# Side-chain replacements in a nanobody against a GYD domain protein

## Starting design

The starting design is a nanobody (VHH) set against a largely helical surface of a GYD domain-containing protein from Chloroflexota.

Target: MGFYMIQGRLSKEAFKAMASSDTDRREVVGKMLEQINGKLHGYYFAFGGNDIVAIIEGPDNVSVASVAIAVGSSGTVQNITTTPLLSYEEGIEAIRGANSVTYTPPGQ

Starting nanobody: QVQLQESGGGLVQPGGSLRLSCAASGDFKRILMGGWYRQAPGHQRELVAVKLADVFTRYTESVKGRFTISRDNARKMVYLQMNSLKPEDTAVYYCNAIVVVLLGGYDLLDLYWGQGTQVTVSS

Predicted complex (target, then binder):
Amino acid sequence: MGFYMIQGRLSKEAFKAMASSDTDRREVVGKMLEQINGKLHGYYFAFGGNDIVAIIEGPDNVSVASVAIAVGSSGTVQNITTTPLLSYEEGIEAIRGANSVTYTPPGQ
Amino acid sequence: QVQLQESGGGLVQPGGSLRLSCAASGDFKRILMGGWYRQAPGHQRELVAVKLADVFTRYTESVKGRFTISRDNARKMVYLQMNSLKPEDTAVYYCNAIVVVLLGGYDLLDLYWGQGTQVTVSS
Repeated sequence: MGFYMIQGRLSKEAFKAMASSDTDRREVVGKMLEQINGKLHGYYFAFGGNDIVAIIEGPDNVSVASVAIAVGSSGTVQNITTTPLLSYEEGIEAIRGANSVTYTPPGQ
Repeated sequence: QVQLQESGGGLVQPGGSLRLSCAASGDFKRILMGGWYRQAPGHQRELVAVKLADVFTRYTESVKGRFTISRDNARKMVYLQMNSLKPEDTAVYYCNAIVVVLLGGYDLLDLYWGQGTQVTVSS
């Protein structure tokens, strides 16, 4: 299982459509993720270059990529990007691990 | 308004086959993700099969090799072909669908469930 940040863009018309819909977007996205053994942890609206930000959990990169590709190709969210995340603890381990990385040039 | 209606359930002998159909009707563009769940009396509803577009298909272990999920966007249908049926496959089968709907000139994803169809495999 890994954590991912999903970002995307919505038109002004998309925001209006969402405001007029009785469907909670988090329930739709949550079920989609549940069906691939994932989980929705947060769904946010943002100001700036992106309009939505979701924090999700997925079983592996291929499953998460499949959802991102399918949603992107559906036309419902534009310019989807997917960023794998590290926890604070994982990030600290990676930073500390970098001090012990040894590079051996080819032919030596 | 989108509605899902299952059909194709019934009584069948062990080893037999059934094809479940889930007809999606109403104002929507296409099915993005289709799924089948089942629930036996006294049990929790469990995932049987799911198909996300043309990129992902998953089956619960007990039905692998025997069941096949498919969809037909032209006919707005999700199917479950059930072969080599066993008494333990007896349950109410529910379809769900995540569909692309058009609202106010913009495409949105919505989630719908069917009402269920009974499958009974005689022991």

Numbering is sequential along each chain, not an antibody scheme. The binder's M33, Y37, V50, R58 and N96 surround target Q35, CDR2 rests on the helix bearing target S66 and A70, and CDR3 reaches target A17, R25 and T76.

All structures and outcomes are computed predictions, with nothing measured in a laboratory. Each trial modifies the best design so far, called the reference. Replaced positions always belong to the binder.

## Trial 1: R58T and Y106I

R58 hydrogen-bonds to the target's Q35 backbone and touches N37; Y106 lies against target E13, A14 and T76. The predicted verdict is greatly reduced binding. The variant has no reliable placement, and either replacement could be responsible.

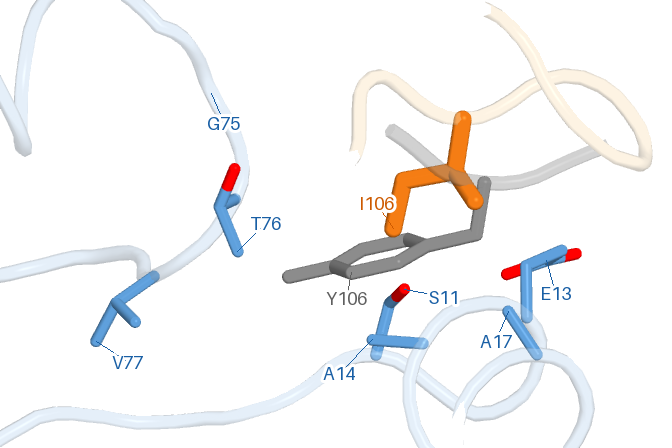
Y106I near target E13, A14 and T76, with the old side chain gray, the new one orange and target residues blue. Throughout, dashed lines are the polar contacts of just the one model drawn; the text follows the consensus of the predictions, so the two can differ.

## Trial 2: R30D and F56Y

R30 contacts target S73 and S74, and F56 touches target I36. The replacements likely make a much tighter binder, and both are carried forward. D30 makes no lasting contact, while Y56 keeps I36 and adds target S63. A hydroxyl-bearing ring may suit this partly polar patch, but the credit cannot be divided.

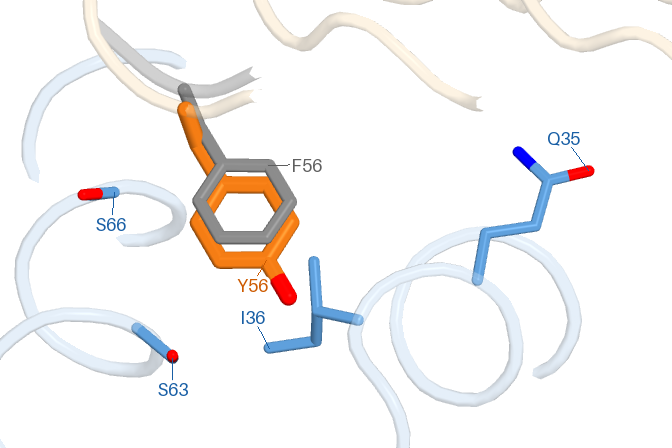
F56Y beside target I36 and S63.

## Trial 3: Y56E

Y56 rests on target I36 and S63. Following this replacement, the binder is expected to bind far less tightly. Its position becomes uncertain, plausibly because a charged carboxylate covers hydrophobic I36 poorly compared with a ring.

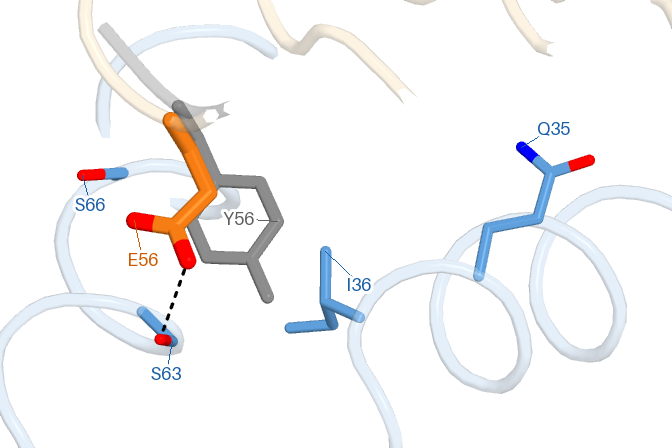
Y56E beside target I36 and S63.

## Trial 4: L52Y and Y106V

L52 sits on target S66, V67 and A70; Y106 touches target E13, A14 and T76 and hydrogen-bonds to the G75 and T76 backbone. Carrying both replacements, the binder is severely impaired in predicted binding. Y52 bonds to the S66 backbone but loses V67, and V106 retains only E13. Binder Y37 switches from target Q35 to E34, suggesting that the bulkier ring at 52 may shift the interface.

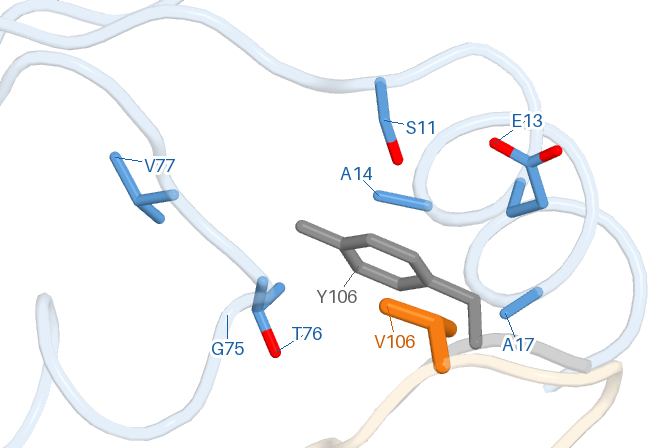
Y106V near target E13, A14 and T76.

## Trial 5: D110F

D110 hydrogen-bonds to target T23. Computed affinity after the replacement stands far below that of the reference. No dependable pose emerges; phenylalanine cannot form that bond and probably fits poorly beside the positive target R25.

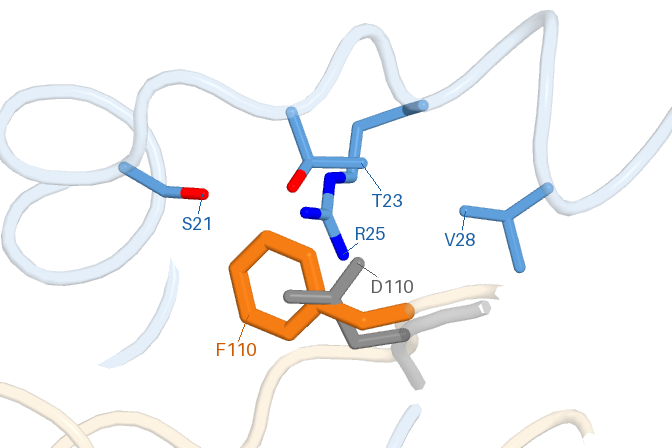
D110F laid onto the reference pose, near target T23 and R25.

## Trial 6: R58D and Y106S

R58 contacts target Q35 and N37, and Y106 spans target E13 to the G75–T76 backbone. The predicted verdict is sharply reduced binding. The complex is poorly defined. Aspartate cannot donate arginine's hydrogen bond to the backbone, a possible cause that this pairing does not isolate.

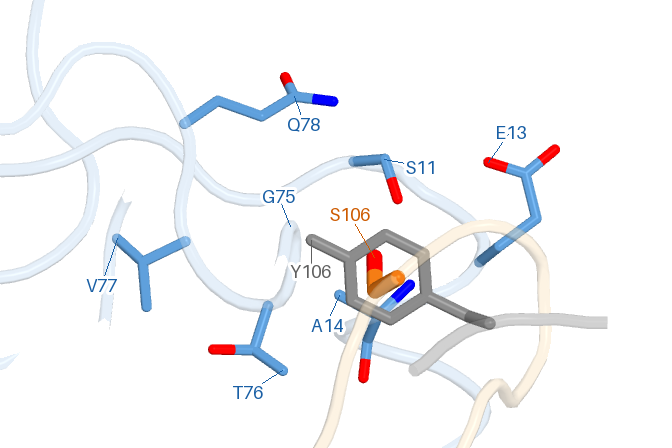
Y106S laid onto the reference pose, near target E13, A14 and T76.

## Trial 7: V55I and D110E

V55 touches target S66, and D110 bonds to target T23. The replacements likely make a tighter binder, and both enter the reference. I55 additionally reaches target I69, while E110 keeps T23 and forms a salt bridge with target R25. Binder L103 leaves target A17. Each new side chain is one carbon larger with unchanged chemistry, so extra reach at either site may explain the gain.

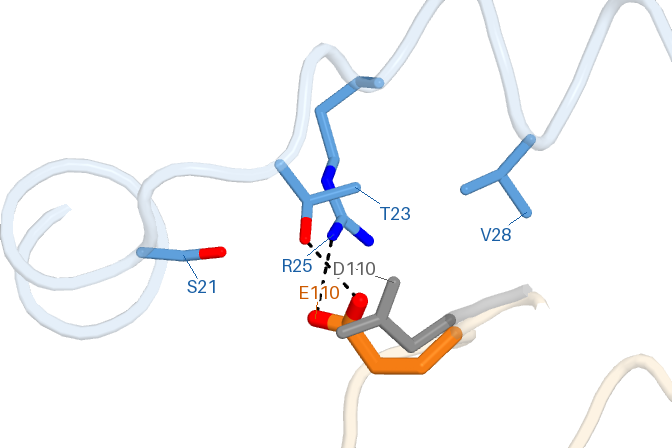
D110E beside target S21, T23 and R25.

## Trial 8: L52Y and L109P

L52 covers target S66, V67 and A70; L109 touches target T76 and bonds through its backbone to target R25. With these replacements, the binder is expected to bind much less tightly. It finds no settled position. Tyrosine may crowd the helix, and proline may distort the CDR3 backbone.

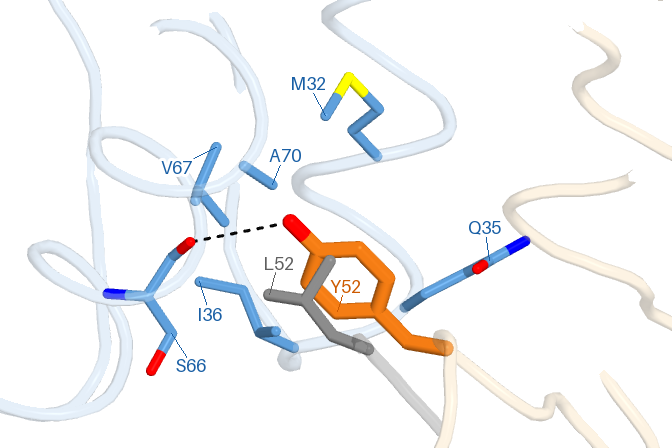
L52Y near target S66, V67 and A70.

## Trial 9: G34A

G34 has no persistent contact with the target. Carrying alanine, the binder is essentially unchanged in predicted binding, and the reference keeps glycine. A34 also stays clear of the target, which probably explains the neutral result.

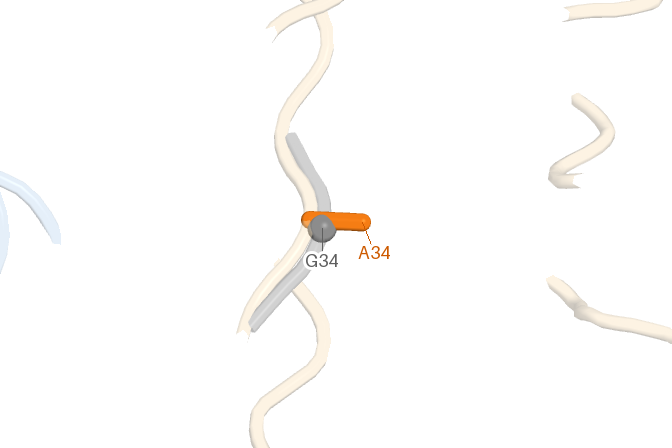
G34A, with no target residue close enough to draw.

## Trial 10: I55R and L111I

I55 lies on target S66 and I69, and L111 on target K31. Computed affinity after the replacements stands far below that of the reference. R55 loses steady contact, while I111 keeps K31 and adds target V28. Binder Y37 no longer rests against target Q35. New contacts elsewhere evidently fail to compensate, and losing hydrophobic cover on I69 is a plausible cause.

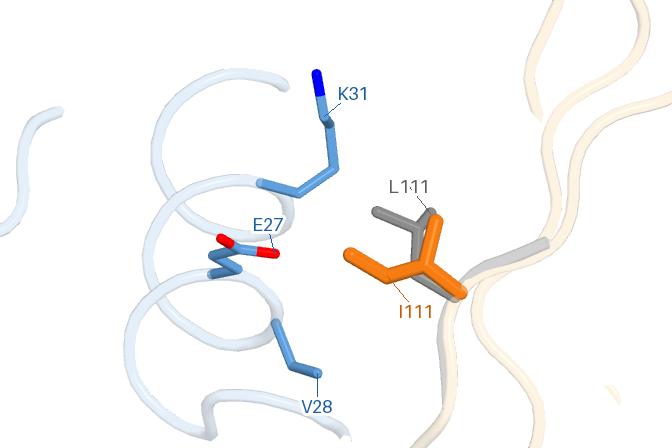
L111I beside target V28 and K31.

## Trial 11: L108I and E110Y

L108 touches target A17 and M18; E110 engages target T23 and R25. The predicted verdict is strongly reduced binding. The variant cannot be placed with confidence. Tyrosine removes the charge facing R25, echoing D110F, although isoleucine's branching at 108 may contribute.

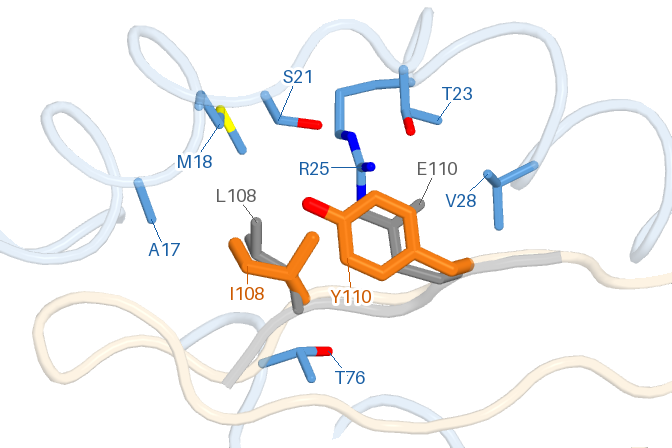
L108I and E110Y laid onto the reference pose, near target A17, M18, T23 and R25.

## Trial 12: Y56Q and N96H

Y56 contacts target I36, S63 and S66, and N96 hydrogen-bonds to target Q35. The replacements likely make a far looser binder. No clear binding arrangement results. Ring loss at 56 is a suspect, as with Y56E, but histidine could also disturb the site around Q35.

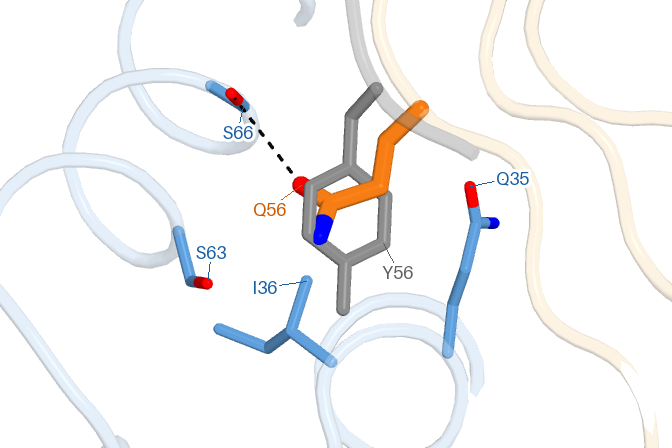
Y56Q beside target I36, S63 and S66.

## Trial 13: I55Q and L103Q

I55 touches target S66 and I69, and L103 touches target S21. Following the replacements, the binder is expected to bind less tightly. Q103 preserves its contact, whereas Q55 disengages. Together with I55R, this suggests that position 55 prefers a nonpolar side chain.

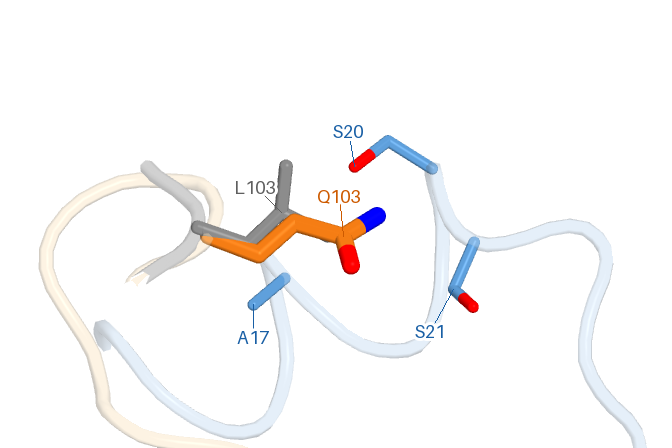
L103Q near target A17, S20 and S21.

## Trial 14: L52M

L52 rests on target S66, V67 and A70. Carrying methionine, the binder is impaired in predicted binding. M52 touches the same residues, but binder I55 loses target I69, while binder R58 gains a bond to the target's E34 backbone. Leucine's branched shape may seat CDR2 better than a flexible chain.

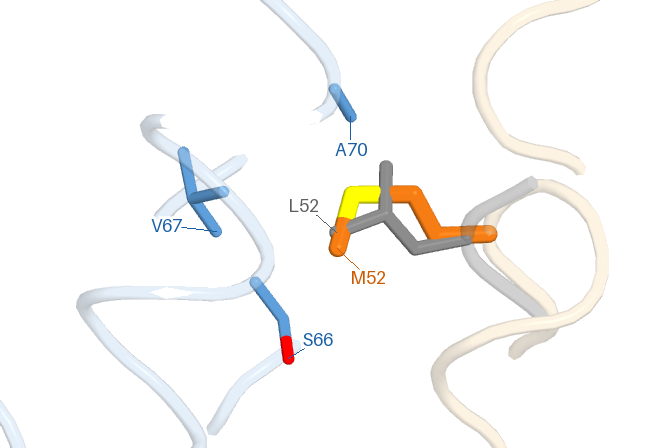
L52M against target S66, V67 and A70.

## Trial 15: L52V and R58F

L52 contacts target S66, V67 and A70, and R58 contacts target Q35 and N37. Computed affinity after the replacements stands far below that of the reference. The pose is unresolved. Valine may be too short to reach the helix, and phenylalanine cannot replace arginine's hydrogen bond.

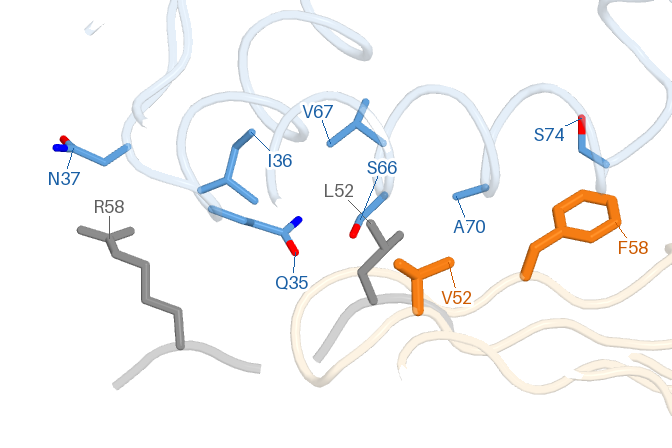
L52V and R58F near target Q35, N37, S66, V67 and A70.

## Trial 16: Y106G

Y106 lies against target E13, A14 and T76 and bonds to the G75 and T76 backbone. The predicted verdict is improved binding, and the replacement is kept. G106 only grazes target E13, A14 and A17, but binder L103 gains target S20 and binder L108 gains target R25. Glycine may let CDR3 settle closer. Tyrosine is therefore dispensable, and the earlier losses involving 106 may reflect the accompanying replacements or a specific need for glycine's flexibility.

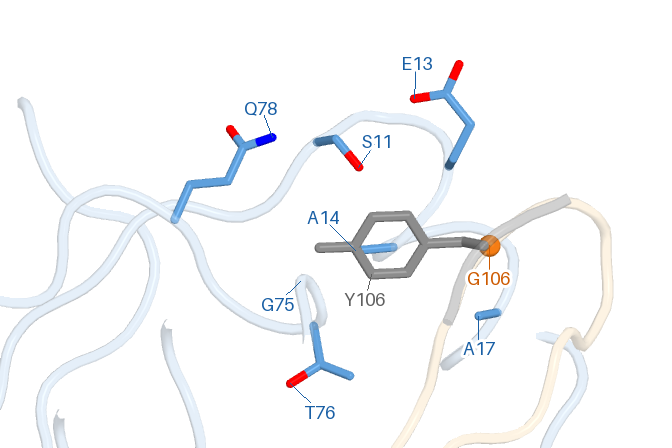
Y106G near target E13, A14, A17 and T76.

## Final design

The best design carries R30D, V55I, F56Y, Y106G and D110E. Its interface is confidently modelled, and its predicted binding is far better than that of the start.

Final nanobody: QVQLQESGGGLVQPGGSLRLSCAASGDFKDILMGGWYRQAPGHQRELVAVKLADIYTRYTESVKGRFTISRDNARKMVYLQMNSLKPEDTAVYYCNAIVVVLLGGGDLLELYWGQGTQVTVSS

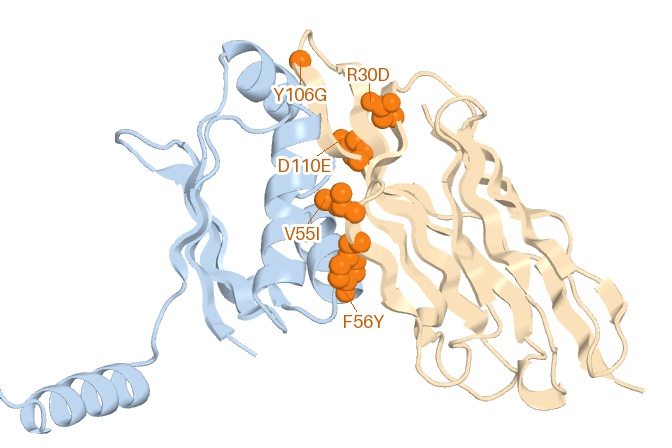
The final complex, with the target pale blue, the binder pale orange and side chains that differ from the start as orange spheres.

## What the target wants from a binder

In CDR2, the predictions favor leucine at 52 against target S66, V67 and A70, a branched hydrophobic residue at 55 reaching target I69, and an aromatic ring at 56 over target I36. In CDR3 they favor an acid at 110 facing target T23 and R25, and glycine at 106. Binder L108 and L109 hold the neighboring surface, and binder Y37, R58 and N96 hydrogen-bond to target Q35, although none of these is tested alone.

The predictions argue against reshaping 52, placing long polar or charged side chains at 55 or 56, and putting aromatics at 110. Every variant lacking R58 also fares poorly, though always with a second replacement. More contact at a single position is not necessarily better: removing the side chain at 106 improves predicted binding.